# Designing a minibinder against a DUF4174 domain

This site posed a mixed chemical problem: a binder had to pair with the backbone of a strand, cover the hydrophobic side chains between that strand and a helix, and accommodate acidic and basic residues close by. The target was a DUF4174 domain-containing protein from a Pelagibacteraceae bacterium.

Target sequence: MARQISELVWKKRLLIISYEKEGDELISKSLNFISNNTCEIDDRCLELIFFKKLKNKNFDKPKYVNEYGIWLLGYDGGVKDFSSDSSILLRLFSLIDSMPMRKK

Starting minibinder, 89 residues: GKEIYEYIIELNRAIVQYAPKNGDPVSIDIKEIRRKAQSPESLKEYFSDLKKVFKNFPELRKPVNKIEKDPKLLKKYLKELLRLIIKNA

Here is the predicted structure of the unmutated complex.
């Protein structure tokens, strides 16, 4: 386990992508989002974490990543938004920019 | 032409998509990638860490080691490295 989510609280906003293996549209859309929006992601101090689920796999993870989807965590570590598909990516920057802690 | 950090993003994409299962979560931190791409010294750090990720895959460690020793070779060996990651997926 390289870094715990708790270690990132008040350091990064997090986008957590929980997906199954191979052919998952969620992973391909999230990776394309990264490649197309590098400056915007950097500017918002956003770190993306890809969790590849396997049944009965032990990993110290938040309860919500037991399902497939994408979660946005604010600096306080609280979940600010969720979608079970990739739709959160379309509203992500607007949502972050409305947050009180959005700084230049 | 592509900037160095864009090549590193391509490499991280391949790791997310094709890396062996049962591993730890994979993180992509654009700010850290851009920082590491700005100098030969920080690129050496990135590829030194990447050798640890591939410790059980000698075919992958070989081009990684060449780039670590001379980061100017990144563009030369990237396609081969990407091909090997897919092959060993």

All structures and outcomes described here were computed, not measured.

In the starting model, binder Val26 and Ile28 made backbone hydrogen bonds with target Phe50 and Leu48. The binder's first helix lay across target Leu31 and Thr38, and its second presented Lys31 and Arg34 to target Asp42. Each trial mutated the best design so far and was compared with it.

## Trial 1

With proline 20 to valine, proline 25 to leucine and valine 26 to glycine, the binder was predicted to grip far more loosely. Binder Pro20 had lacked a steady contact, Pro25 had rested on target Phe51 and Phe59, and Val26 had paired with target Phe50. No reliable pose emerged. Glycine may have loosened the strand, but its effect was not isolated.

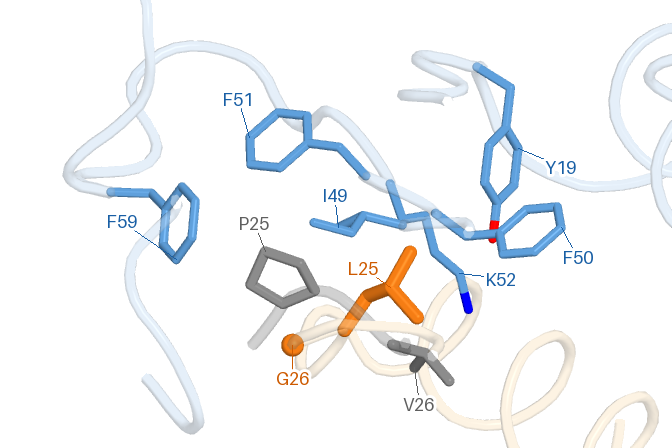
Proline 25 to leucine and valine 26 to glycine on the earlier pose, with old side chains gray, new ones orange and target residues, including Phe50, Phe51 and Phe59, blue. In every panel, a dashed line is a polar contact in that particular model; a bond that most other predictions lack is treated as absent in the text.

## Trial 2

The computed verdict on isoleucine 28 to aspartate was far worse. This strand residue had nestled against target Ile34 and Phe50, and the variant could not be placed with confidence. Burying a carboxylate among hydrophobic side chains was probably too costly.

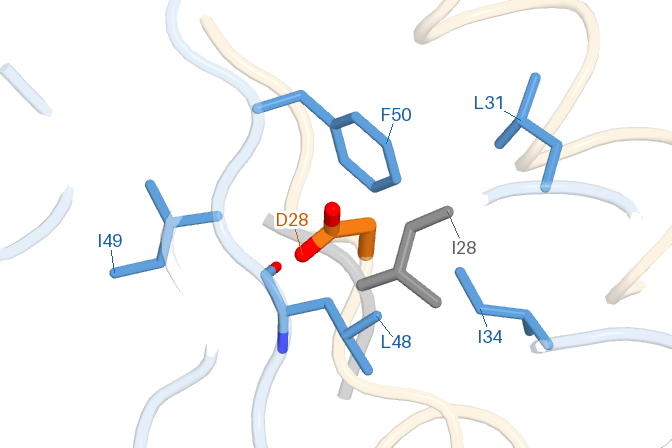
Isoleucine 28 to aspartate, overlaid on the earlier pose beside target Ile34, Leu48 and Phe50.

## Trial 3

The glutamine 17 to valine form was modelled as gripping much less tightly and had no dependable pose. Binder Gln17 had only grazed target Ile27 and Leu31, so the contacts did not explain the loss. Valine's branched side chain may have suited the first helix poorly.

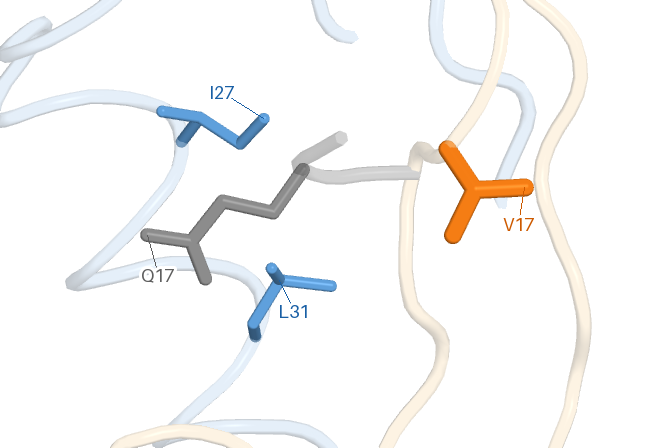
Glutamine 17 to valine on the earlier pose, near target Ile27 and Leu31.

## Trial 4

Isoleucine 28 to valine was expected to leave binding weaker. Valine kept the contacts with target Ile34, Phe50 and Leu48, while binder Pro25 reached target Asn56 and binder Arg34 gained a hydrogen bond to target Thr38. The shorter side chain perhaps filled the hydrophobic space less fully.

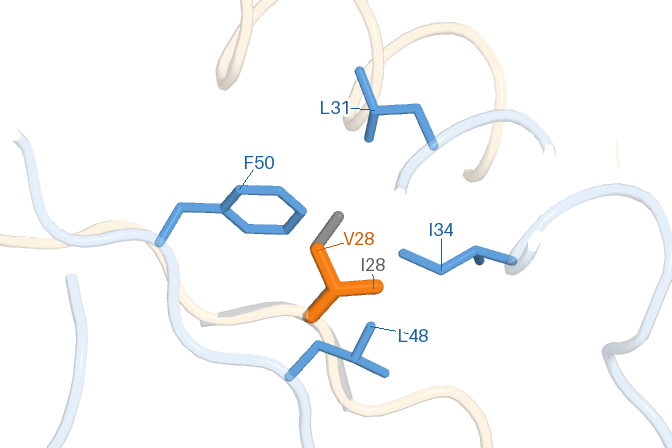
Isoleucine 28 to valine among target Leu31, Ile34, Leu48 and Phe50.

## Trial 5

Once tyrosine 5 to threonine, arginine 13 to tryptophan and aspartate 29 to glutamate were made, predicted binding fell sharply and the pose became uncertain. Binder Tyr5 had only brushed target Thr38, but Arg13 had hydrogen-bonded to target Asn32 and Ser35, and Asp29 had formed salt bridges with target Arg3 and Lys12. Disturbing either polar patch could have contributed.

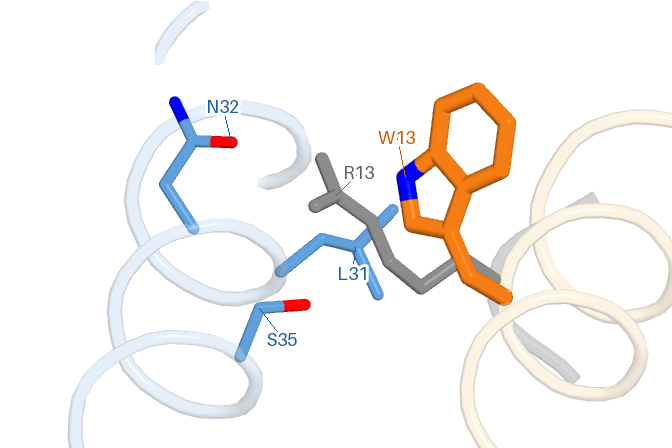
Arginine 13 to tryptophan on the earlier pose, facing target Leu31, Asn32 and Ser35.

## Trial 6

In short, glycine 23 to aspartate was predicted to be far worse, with no trustworthy pose. This loop glycine had made no steady target contact. The loop may have needed a backbone conformation that glycine adopts most easily.

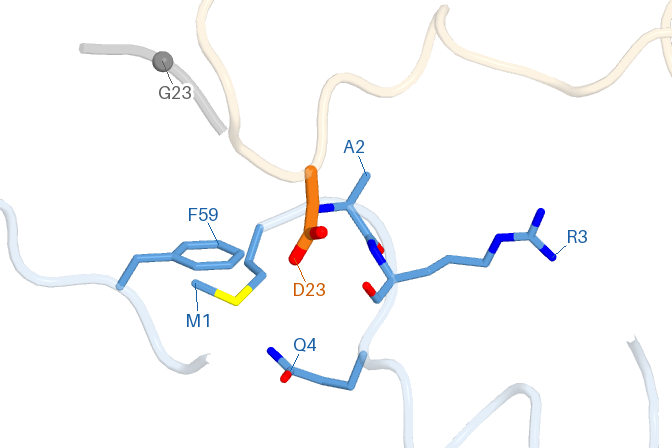
Glycine 23 to aspartate on the earlier pose, with target Met1, Arg3 and Phe59.

## Trial 7

The form carrying arginine 13 to isoleucine, aspartate 24 to isoleucine and lysine 31 to arginine had a much weaker computed grip and no reliable placement. Binder Asp24 had lacked a steady partner, while Lys31 had engaged target Asp42. Isoleucine could not reproduce the side-chain hydrogen bonds of binder Arg13, one possible cause.

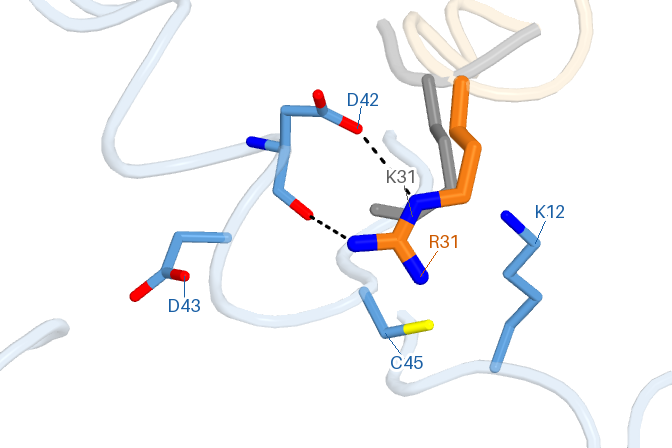
Lysine 31 to arginine near target Lys12, Asp42 and Cys45.

## Trial 8

Tyrosine 5 to lysine, aspartate 24 to glutamine and valine 26 to alanine were expected to leave binding far weaker. The pose was unresolved. Of the original residues, only binder Val26 had held a firm contact, with the backbone of target Phe50. Alanine favors strands less than valine does and may have undermined that pairing.

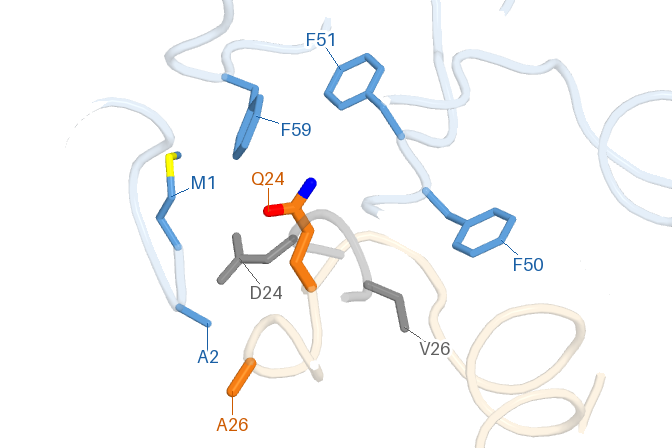
Valine 26 to alanine and aspartate 24 to glutamine on the earlier pose, near target Phe50, Phe51 and Phe59.

## Trial 9

After arginine 13 to glutamine, glutamine 17 to leucine and lysine 31 to leucine, the predicted grip was far looser. Binder Gln13 still touched target Leu31 but lacked the hydrogen bonds to Asn32 and Ser35. Binder Leu31 met target Asp42 without lysine's salt bridge or hydrogen bond, and no longer reached target Cys45. New packing of binder Leu17 against target Glu22 and Leu31 apparently did not compensate.

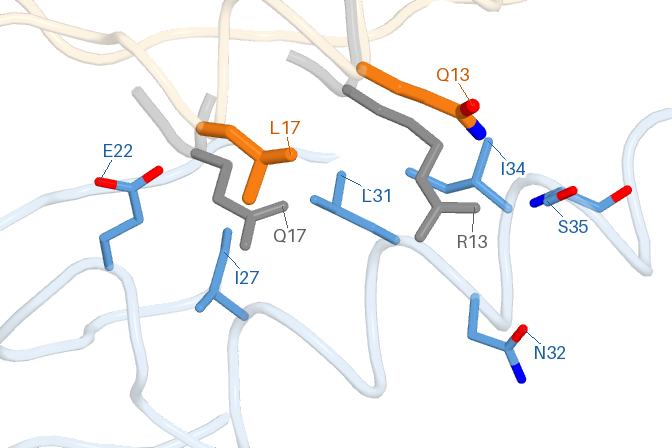
Arginine 13 to glutamine and glutamine 17 to leucine beside target Glu22, Leu31, Asn32 and Ser35.

## Trial 10

For tyrosine 5 to phenylalanine, proline 20 to valine and isoleucine 28 to valine, the prediction was, in a word, better, and all were carried forward. Binder Phe5 settled onto target Thr38, and Val20 met target Tyr19, Glu22 and Ile27, where proline had held nothing steadily. Binder Gln17, Lys21 and Val26 gained packing against target Leu31, Glu22 and Phe50, respectively. Meanwhile, binder residue 28 lost target Phe50, and binder Arg13 lost its bond to target Ser35.

Since Val28 alone had hurt, the gain probably came from one or both mutations in the first helix. Replacing proline restores a backbone amide hydrogen, which may have helped that helix lie against the target.

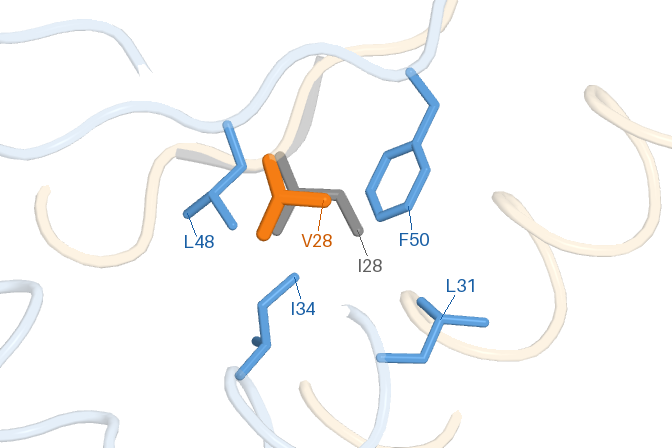
Isoleucine 28 to valine with target Leu31, Ile34, Leu48 and Phe50.

## Trial 11

The form with valine 28 to glycine, lysine 31 to leucine and arginine 34 to tyrosine was modelled as binding far less tightly. It adopted a different pose, in which binder residue 28 lost target Ile34 and Leu48. The salt bridges to target Asp42 disappeared, and binder Leu31 and Tyr34 lay around target Thr38 instead. Losing hydrophobic and charged anchors together probably let the binder shift.

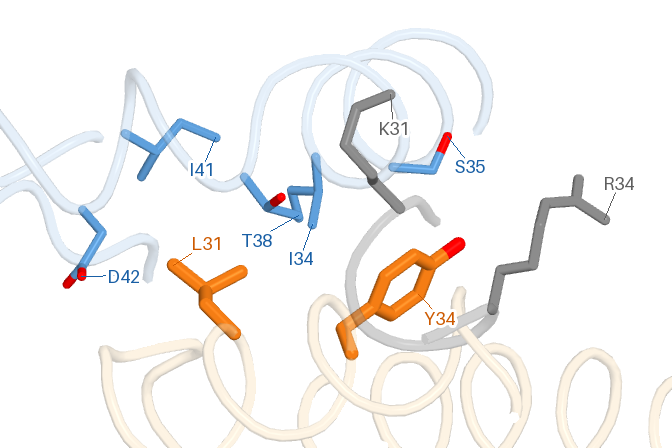
Lysine 31 to leucine and arginine 34 to tyrosine near target Ser35, Thr38 and Ile41, with the old binder laid onto the new pose.

## Trial 12

Lysine 31 to arginine was expected to leave binding about as tight, and was not kept. Arginine preserved the salt bridge to target Asp42, the hydrogen bond to its backbone and the packing against target Cys45. Either long, positive side chain seemed adequate.

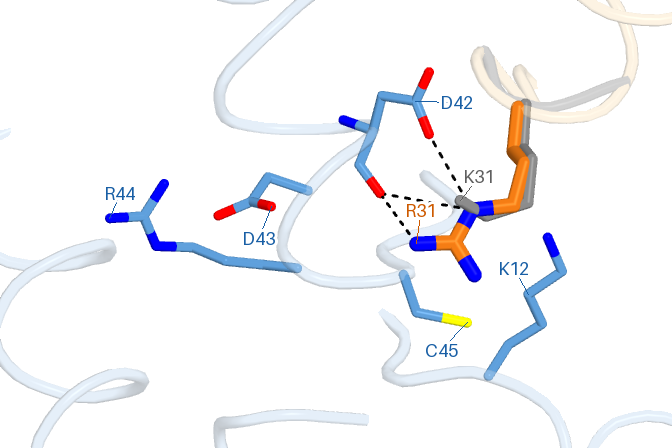
Lysine 31 to arginine beside target Asp42 and Cys45.

## Trial 13

Once glutamate 6 to lysine was made, the binder was predicted to grip more tightly, and this became the best design so far. Neither side chain at this first-helix position steadily touched the target, so contacts did not explain the gain. Longer-range electrostatics or an effect within the binder may have been responsible.

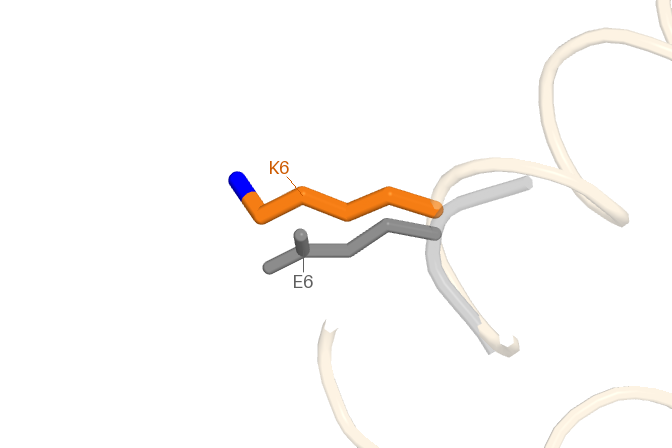
Glutamate 6 to lysine, with no target residue near enough to draw.

## Trial 14

Tried on this new background, lysine 31 to arginine was computed to be neutral, and lysine stayed. Arginine held target Asp42 and added packing against Cys45, but approached the positive charge of target Lys12, while binder Ser27 lost contact with target Ala2. These changes may have offset one another.

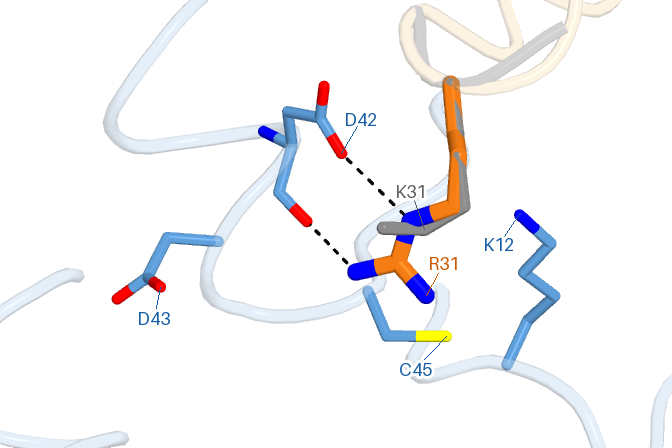
Lysine 31 to arginine with target Lys12, Asp42, Asp43 and Cys45.

## Trial 15

The form combining phenylalanine 5 to methionine, glycine 23 to alanine and valine 28 to glutamate had a far weaker predicted grip and no convincing pose. Binder Phe5 had covered target Thr38, Gly23 had only skimmed the target, and Val28 had leaned on target Ile34. An acid at position 28 and the loss of glycine both echoed earlier setbacks, so either could have mattered.

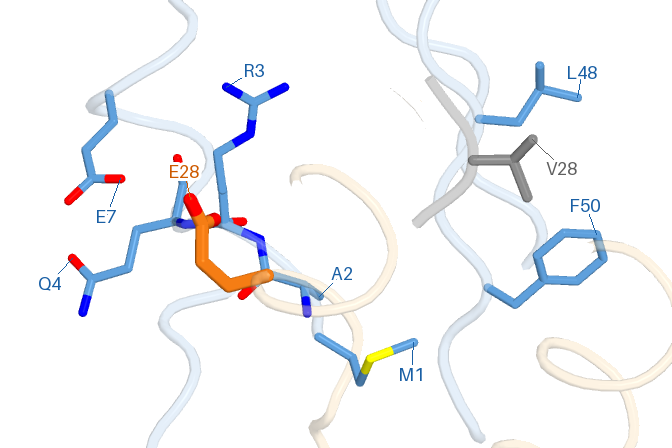
Valine 28 to glutamate on the earlier pose, with target Arg3, Leu48 and Phe50.

## Trial 16

Valine 26 to lysine was expected to leave binding much weaker, and the complex could not be modelled reliably. Valine had touched target Met1 and Phe50 while pairing with the latter's backbone. A flexible, charged side chain probably supported both the packing and the strand less well.

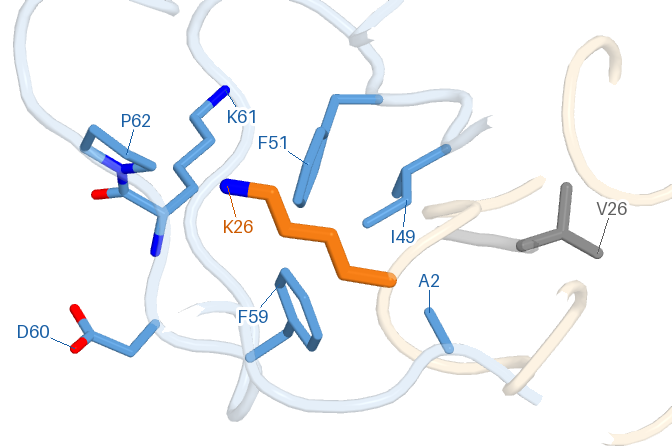
Valine 26 to lysine on the earlier pose, near target Ile49, Phe51 and Phe59.

## Trial 17

With aspartate 24 to tyrosine, proline 25 to leucine and valine 53 to isoleucine, predicted binding was about unchanged, and none was retained. Binder residue 24 stayed peripheral, while Leu25 added target Ala2, Phe51 and Asn56 to the existing Phe59 contact. In the third helix, binder residue 53 lost target Met1. Hydrogen bonds formed to target Ser35 and Asn56, but that to Tyr19 broke, suggesting an even trade overall.

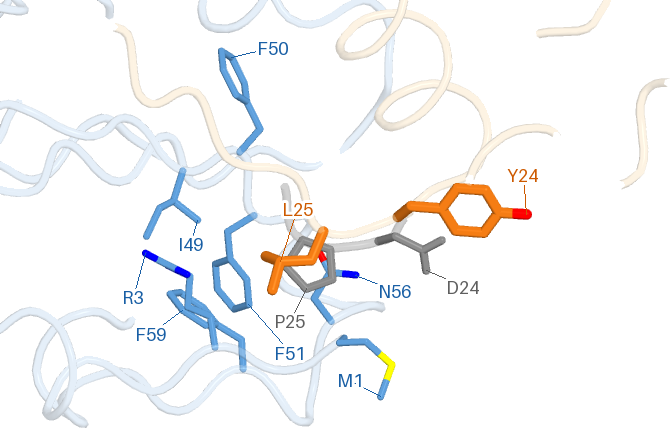
Proline 25 to leucine and aspartate 24 to tyrosine beside target Phe50, Phe51, Asn56 and Phe59.

## Trial 18

The computed verdict on valine 20 to glutamine, glycine 23 to asparagine and lysine 31 to leucine was far worse, with no dependable pose. The mutations replaced the valine against target Tyr19, Glu22 and Ile27, the loop glycine and a charged partner of target Asp42. Their effects could not be separated.

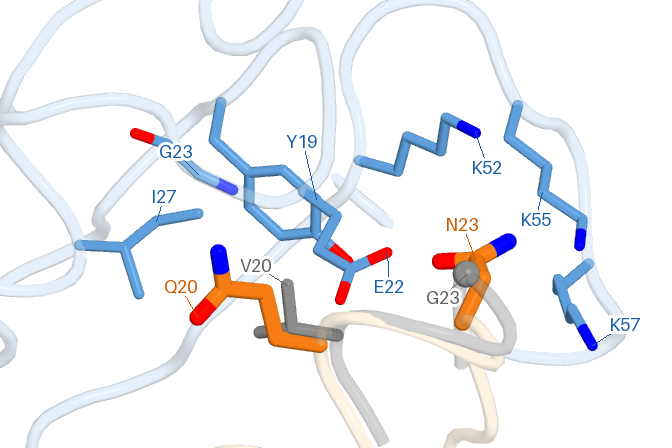
Valine 20 to glutamine and glycine 23 to asparagine on the earlier pose, near target Tyr19, Glu22, Ile27 and Lys52.

## Trial 19

The form with valine 16 to alanine, serine 27 to threonine and aspartate 29 to glutamate was predicted to grip far less tightly, and its placement was uncertain. Binder Val16 had covered target Leu31 and Phe50, Ser27 had hydrogen-bonded to target Met1 and Glu47, and Asp29 had paired with target Arg3 and Lys12. Alanine may have left a gap, or the longer acid may have crowded target Glu47.

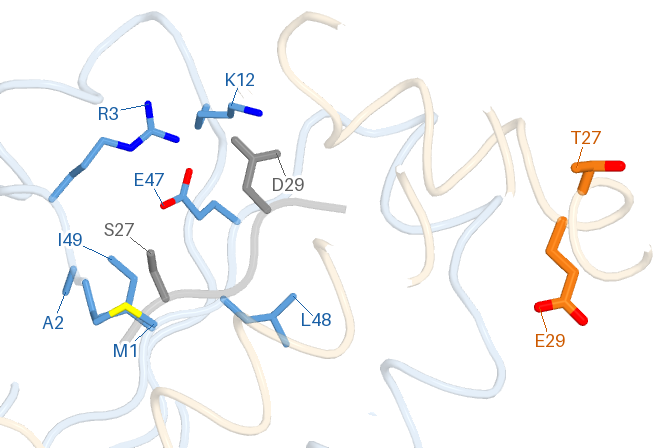
Serine 27 to threonine and aspartate 29 to glutamate on the earlier pose, beside target Met1, Arg3, Lys12 and Glu47.

## What the predictions favored

The best design overall came from trial 13 and was predicted to bind more tightly than the start. It carried tyrosine 5 to phenylalanine, glutamate 6 to lysine, proline 20 to valine and isoleucine 28 to valine.

Final sequence: GKEIFKYIIELNRAIVQYAVKNGDPVSVDIKEIRRKAQSPESLKEYFSDLKKVFKNFPELRKPVNKIEKDPKLLKKYLKELLRLIIKNA

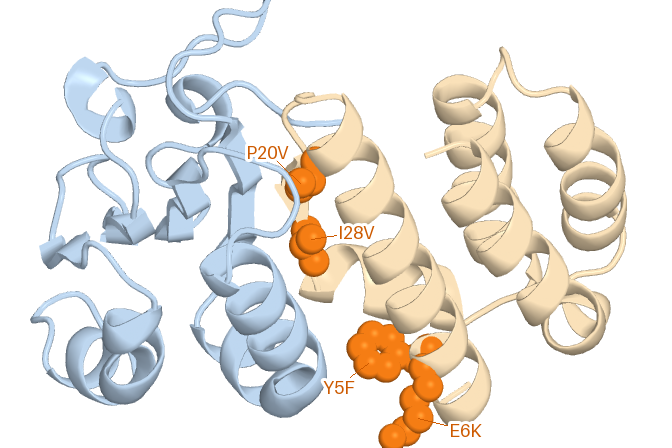
The final complex, with the target pale blue, the binder pale orange and side chains that differ from the start as orange spheres.

The predictions favored a binder strand paired with target Leu48 and Phe50, with branched hydrophobic side chains at binder positions 26 and 28. Isoleucine beat valine at 28 in the only direct comparison, although the final design carried valine. Alongside, binder Ser27 and Asp29 supplied polar partners for target Glu47 and for Arg3 and Lys12, respectively, though neither was tested alone.

Along the binder's first helix, the favored pattern placed hydrophobic Phe5 and Ile9 on target Thr38, Val16 on target Leu31 and Phe50, and Val20 on target Tyr19 and Ile27. It retained binder Arg13 and Gln17 and preferred lysine to glutamate at position 6. In the second helix, binder Ile30 covered target Thr38 and Ile41, while positive side chains at 31 and 34 met target Asp42, with lysine or arginine serving equally at 31.

The clearest things to avoid in the binder were an acid at 28, lysine at 26, valine at 17 and replacement of Gly23. Every variant that removed Arg13 or the charge at 31 was also predicted to bind far more weakly, though always in company with other mutations.